Interviewer: The target is the anti-sigma factor antagonist from Thermomonospora.

Target sequence: MESDRVRVSHRRVSDVTVIRIAGELDVDAVDEVTAAIDRARRSDDDRLVFDLGGLEFLDNMGLRALIAAWKHARAHGGAVHLAALRPNVRWVLDVTQLNAYLPIHADVEDAVRAATAASADAPAEAEWDET

Starting minibinder sequence: MKTRRERRLEKLKFFLEDPYEAFERREKARGKPSEEIREEFIESYLEYNDVFTEEEVREVLDN

Predicted structure:
């Protein structure tokens, strides 16, 4: 069986689109995941939360897909947040210091709250203490 | 057609490429020699990651 096949789904939570990615996000999955992100986005300024609790593996190609989603959001006034990372995925973001661009949250609920709070969002990184 | 092992090592290579470059840049700025940097990176990988073995990681990082 193809146990390493990526699985992508999405759902709406208030004004936030939650995109669940499970399995392995690598060169073989990037086109499928990119297409799924594009389909899930309601508008160019949509706020996205990636639920990565089921993500088992993430390489450079997968990272580029997440960064591309972030660049798209930044260019259009949207947002990208990551949630529920497993230790190996978290390690990659920490070692590469990409956590400066891709806010990481312990769970989806926290990420949705942050994405909702950041809807006005030009000052997202410099703002007050918690939301 | 690539074998399962070759595909596995190729995935590891892509996985480690940017992390290694970032780690190496920071540690060279601190004055560490390249061999020490490589060994510390391997130790860090193995501490947080258990999918690939030490032998596989070293094979991918060979010059």
């Amino acid at each position: 069986m193809e146990s390493d096949r990526v699985r992508v789904s999405h759902r709406r939570v208030s004004d936030v689109t939650v995109i669940r990615i499970a399995g392995e996000l690598d060169v073989d999955a990037v086109d499928e995941v990119t297409a799924a992100i594009d389909r899930a986005r309601r508008s160019d300024d949509d706020r996205l939360v990636f639920d990565l609790g089921g993500l088992e593996f993430l390489d450079n190609m997968g990272l580029r897909a997440l960064i591309a989603a972030w660049k798209h959001a930044r260019a259009h006034g949207g947002a990208v947040h990551l949630a529920a990372l497993r230790p190996n995925v978290r390690w990659v973001l920490d070692v590469t210091q990409l956590n400066a661009y891709l806010p990481i949250h312990a769970d989806v609920e926290d990420a949705v709250r942050a994405a909702t709070a950041a809807s006005a969002d030009a000052p997202a990184e410099a703002e007050w203490d918690e939301t | 057609m690539k074998t399962r092992r070759e595909r596995r090592l190729e995935k590891l290579k892509f996985f480690l490429e940017d992390p290694y470059e970032a780690f190496e840049r920071r540690e060279k700025a601190r004055g560490k020699p390249s061999e020490e940097i490589r060994e510390e990176f391997i130790e860090s990988y193995l501490e947080y990651n258990d999918v690939f073995t030490e032998e596989e990681v070293r094979e991918v990082l060979d010059n």

All structures and binding changes discussed here are computational predictions, not experimental observations.

What does P19N, in the binder's first helix, do?

Designer: It underperforms the starting design in silico, so that design remains our reference. The binder's P19 rests against W91, V95 and T96 on a target helix, whereas the asparagine version cannot be placed on the target with confidence. A polar amide probably suits this largely nonpolar patch less well than proline's compact ring.

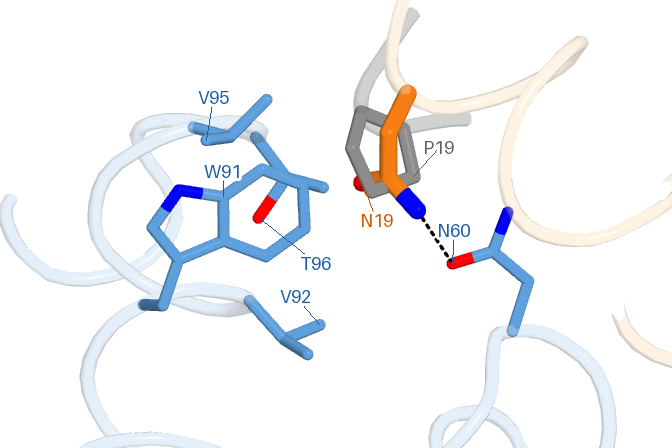
Binder mutation P19N, with the old side chain in gray, the new one in orange, and target residues including W91, V95 and T96 in blue. Throughout, dashed lines are the polar contacts of just the one model drawn; only those that persist from model to model count as bonds in the text.

Interviewer: How does F14E fare, on the same helix?

Designer: Predicted binding is weaker than for the reference. The binder's F14 lies against the target's D59, and with glutamate there is no reliable bound structure. Putting a negative charge beside that aspartate plausibly causes repulsion.

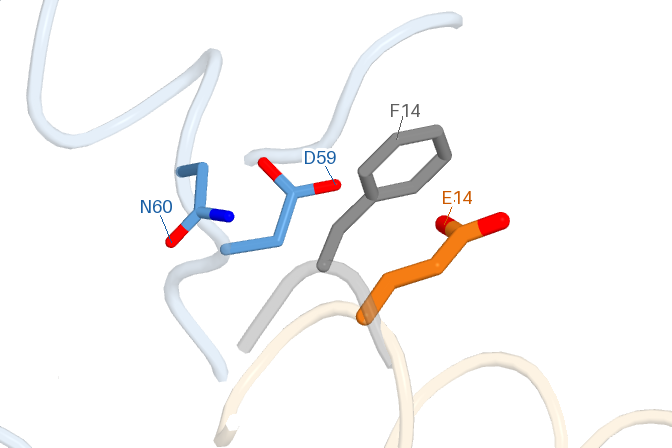
Binder mutation F14E with target residues D59 and N60.

Interviewer: And D18M, also in the first helix?

Designer: The calculation favors it, and this design becomes the reference. Aspartate touches the target's N60, while methionine keeps that contact and also reaches T96. A longer, uncharged side chain may cover more surface without the cost of stripping water from a carboxylate.

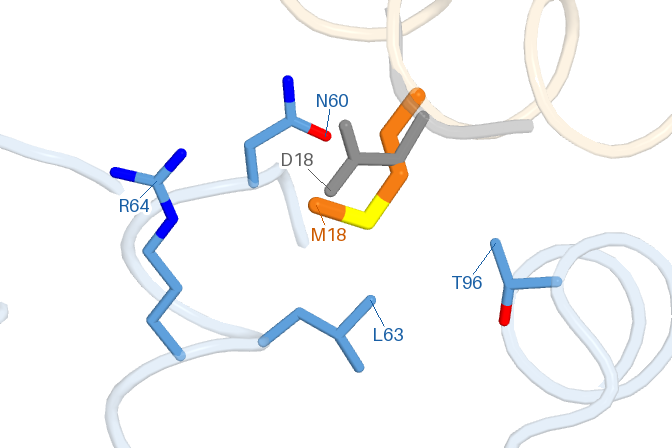
Binder mutation D18M with target residues N60, L63, R64 and T96.

Interviewer: With M18 in place, what comes of A22S, a turn further along?

Designer: It performs about the same in silico and is not carried forward. Alanine only grazes the target's V95 and T96. Serine sits more closely against T96, and the binder's P19 recovers its original contact with V95. Those small gains may be offset by the cost of partly burying a hydroxyl.

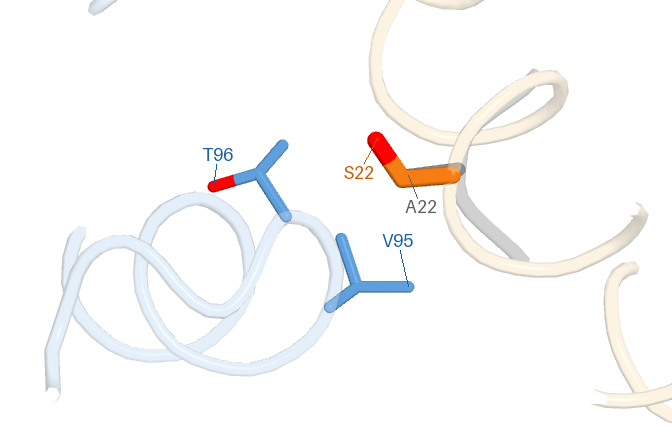
Binder mutation A22S with target residues V95 and T96.

Interviewer: Moving to the binder's second helix, what about Y45W?

Designer: That design is strongly disfavored by the calculation. In the reference, Y45 leans on the target's W91, but the tryptophan version yields no dependable complex. Both side chains are aromatic, so I suspect that the larger double ring does not fit the space, though the lost hydroxyl could also matter.

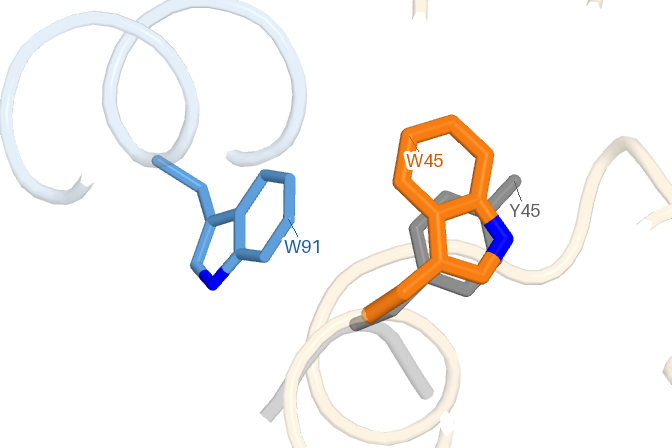
Binder mutation Y45W with target residue W91.

Interviewer: What happens with Y48F, on the next turn?

Designer: It underperforms the reference in silico. Tyrosine and phenylalanine both lie against the target's W91, so the contacts do not explain the difference. The mutation removes only a hydroxyl, which might help through interactions with water or by steadying the ring's position.

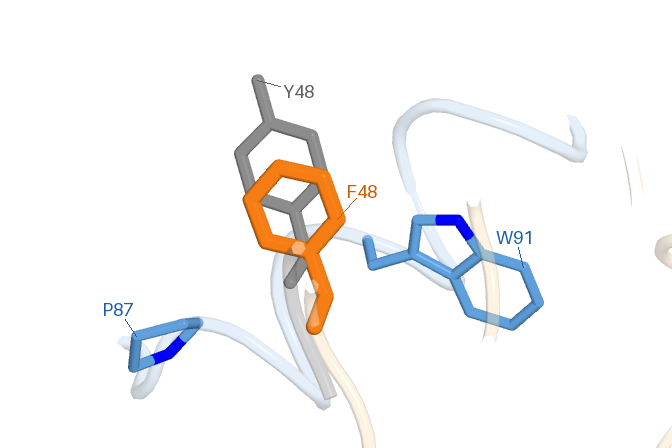
Binder mutation Y48F with target residues P87 and W91.

Interviewer: How does S44N, in that same helix, compare?

Designer: Its predicted binding is weaker. The binder's serine forms a hydrogen bond with the target's W91, and so does asparagine, while the binder's P19 picks up contact with V95. Nothing there accounts for the decline. Perhaps the smaller serine makes the bond with less crowding.

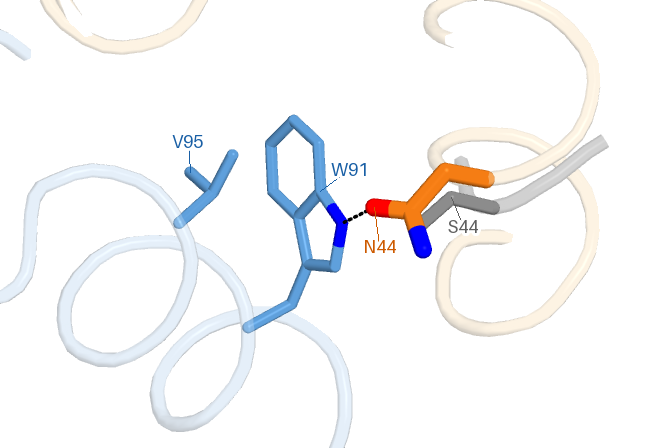
Binder mutation S44N with target residues W91 and V95.

Interviewer: And F41Y, a turn earlier?

Designer: It underperforms by a wide margin in silico. F41 is part of the binder's aromatic cluster around the target's W91, and with tyrosine the bound arrangement becomes uncertain. The added hydroxyl may land in a tight, nonpolar space with no hydrogen-bond partner. Together with Y48F, this suggests that the choice between these two rings depends on the exact site.

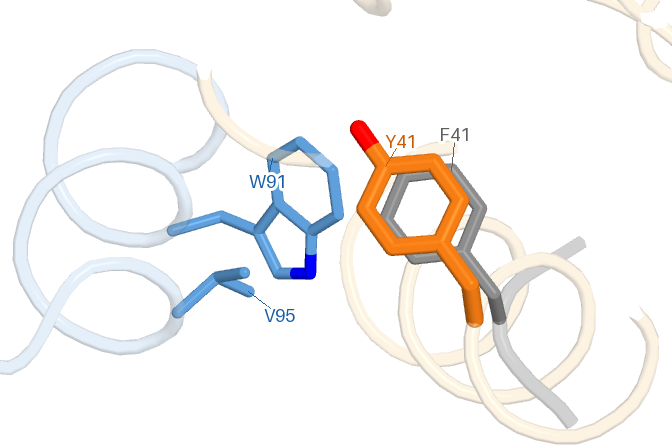
Binder mutation F41Y with target residues W91 and V95.

Interviewer: Back in the first helix, what is the result of R26M?

Designer: Predicted binding is much weaker. In the reference, the binder's R26 donates a hydrogen bond to the backbone of the target's V95. With methionine, no convincing complex emerges. Its side chain is long and flexible but has no donor group, so length alone seems insufficient.

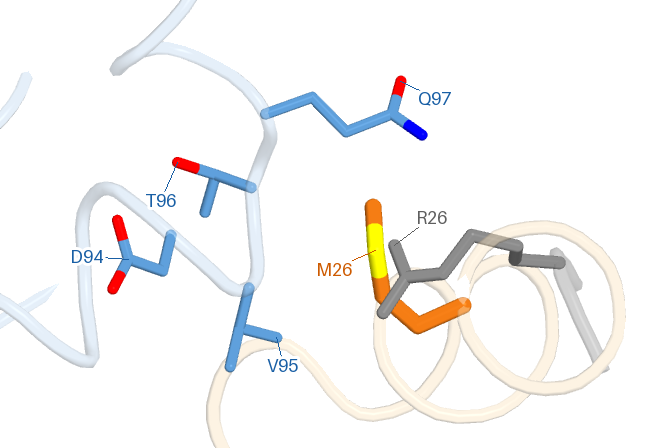
Binder mutation R26M with target residues D94, V95, T96 and Q97.

Interviewer: What does S44Y do in the second helix?

Designer: The calculation disfavors it, so serine stays. Tyrosine gives up the hydrogen bond to the target's W91 and instead presses against W91 and V95, with the binder's P19 also meeting V95. The extra packing apparently does not compensate. Since asparagine keeps the bond and still falls behind, small size may matter here as well as hydrogen bonding.

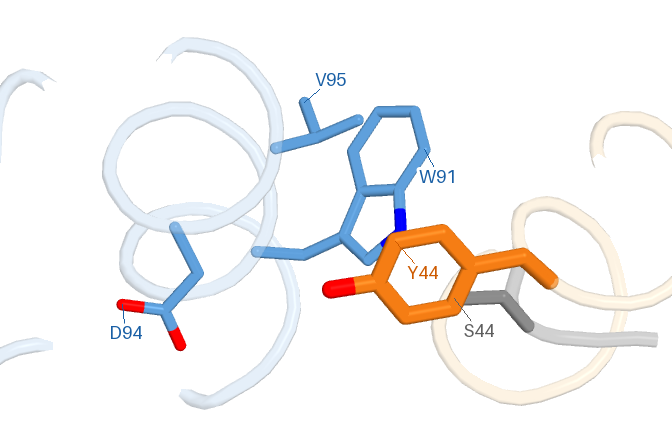
Binder mutation S44Y with target residues W91, D94 and V95.

Interviewer: How about R26N in the first helix?

Designer: This design underperforms the reference in silico. The hydrogen bond to the target's V95 backbone disappears, and asparagine merely brushes Q97. An amide can donate hydrogen bonds, but this one probably sits on too short a side chain to span the gap.

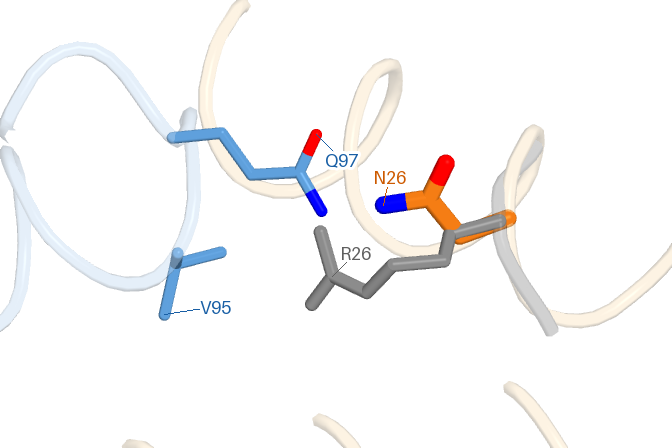
Binder mutation R26N with target residues V95 and Q97.

Interviewer: And R26H at that position?

Designer: It is disfavored by the calculation too, and the reference keeps arginine. Where R26 reaches the target's V95 backbone, the histidine design has no trustworthy placement to inspect. My inference from methionine, asparagine and histidine is that this site prefers reach combined with a donor group, possibly helped by a full positive charge.

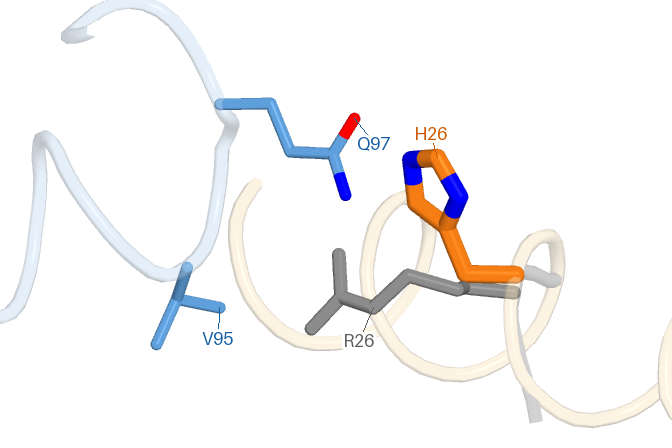
Binder mutation R26H with target residues V95 and Q97.

Interviewer: What follows from N49D, in the loop after the binder's second helix?

Designer: The prediction is for far weaker binding. N49 sits against the target's N88, and the aspartate version fails to settle into a well-defined complex. The shapes are nearly identical, which points to the new negative charge or the loss of the amide's donor group. The contact with neutral N88 does not tell us which.

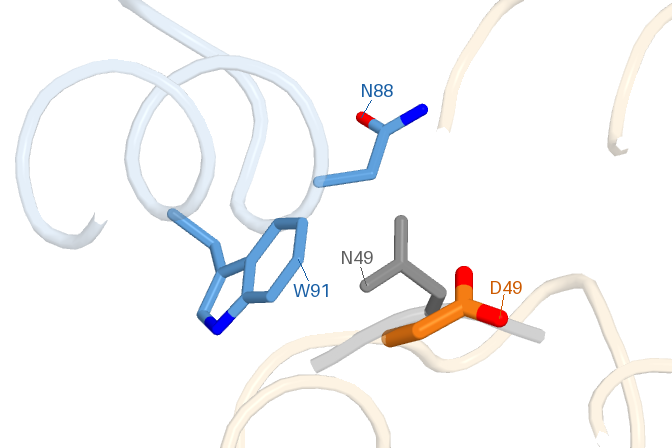
Binder mutation N49D with target residues N88 and W91.

Interviewer: What follows from V51Q, in the same loop?

Designer: It greatly outperforms the reference in silico, so the new reference carries both D18M and V51Q. Valine has no consistent contact with the target, whereas glutamine lies against F57 in a target loop. The longer side chain probably bridges a distance that valine cannot, offering its methylene groups and flat amide to the ring while tolerating exposure to water.

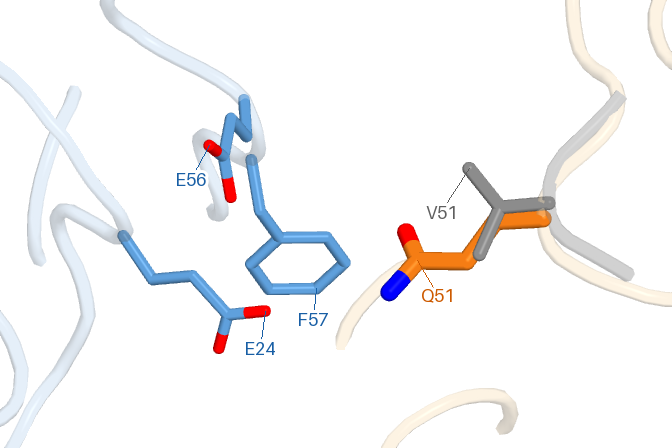
Binder mutation V51Q with target residues E24, E56 and F57.

Interviewer: On that background, how does K11L in the first helix do?

Designer: The calculation heavily disfavors it, and lysine stays. The binder's K11 forms a salt bridge with the target's E24 and also rests on F57. Leucine leaves the binding geometry unresolved. It could in principle pack against an aromatic ring, but it cannot pair with glutamate, so the lost charge is the likely cause.

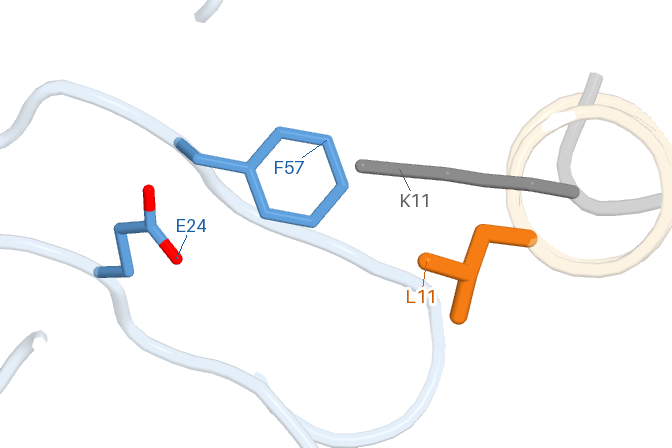
Binder mutation K11L with target residues E24 and F57.

Interviewer: And F14N, a turn along that helix?

Designer: Predicted binding is stronger, and the mutation joins the reference. Before the change, the binder's F14 touches the target's D59, N60 and M61. Asparagine stays against D59, and its backbone forms a hydrogen bond with the backbone of N60.

Its neighbors adjust too. The binder's L16 now meets the target's W91, E17 forms a hydrogen bond with N60, and P19 reaches V92, while F15 loses contact with D59. A smaller side chain may let the helix seat more snugly. Glutamate's weaker prediction here suggests that staying neutral beside D59 matters, although that design lacks D18M and V51Q.

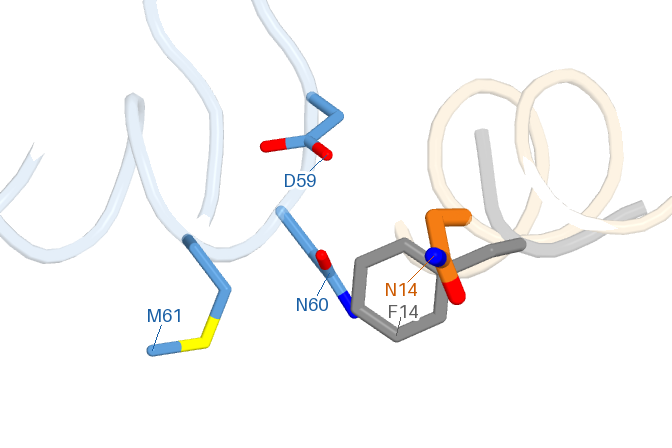
Binder mutation F14N with target residues D59, N60 and M61.

Interviewer: Which design comes out best overall?

Designer: The one combining F14N, D18M and V51Q. It far outperforms the starting design in silico, and its interface is predicted with confidence.

Final sequence: MKTRRERRLEKLKNFLEMPYEAFERREKARGKPSEEIREEFIESYLEYNDQFTEEEVREVLDN

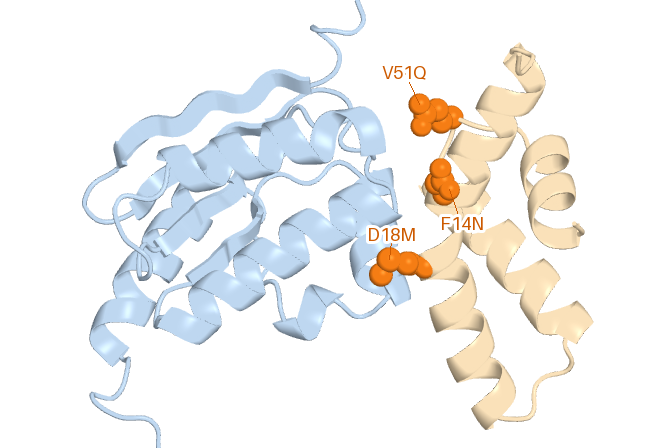
The whole final complex, with the target in pale blue, the binder in pale orange, and side chains that differ from the start as orange spheres.

Interviewer: So what does this target want from a binder?

Designer: The predictions favor a closely fitted surround for the target's W91 and the nearby V92 and V95. The binder's first helix covers this patch with nonpolar F15, L16, P19 and F23, though only P19 is probed by a mutation. The second helix meets W91 with phenylalanine at 41, tyrosines at 45 and 48, and a small, hydrogen-bonding serine at 44.

Around that core, the calculation prefers side chains matched in reach and charge. On the binder, that means a positive lysine at 11 for the target's E24, a long donor at 26 for the V95 backbone, and a neutral amide at 49 beside N88. The largest predicted gain comes from glutamine at binder position 51, reaching the target's F57. Also favored are a compact, neutral asparagine at 14 beside the target's D59 and a flexible, uncharged methionine at 18, which in the final complex touches the target's N60 and L63.

The predictions argue against acidic side chains at binder positions 14, 18 and 49, larger ones at 41, 44 and 45, a polar amide at 19, and removing the hydroxyl at 48. They also favor keeping K11 and R26, since nonpolar replacements for either sharply weaken predicted binding.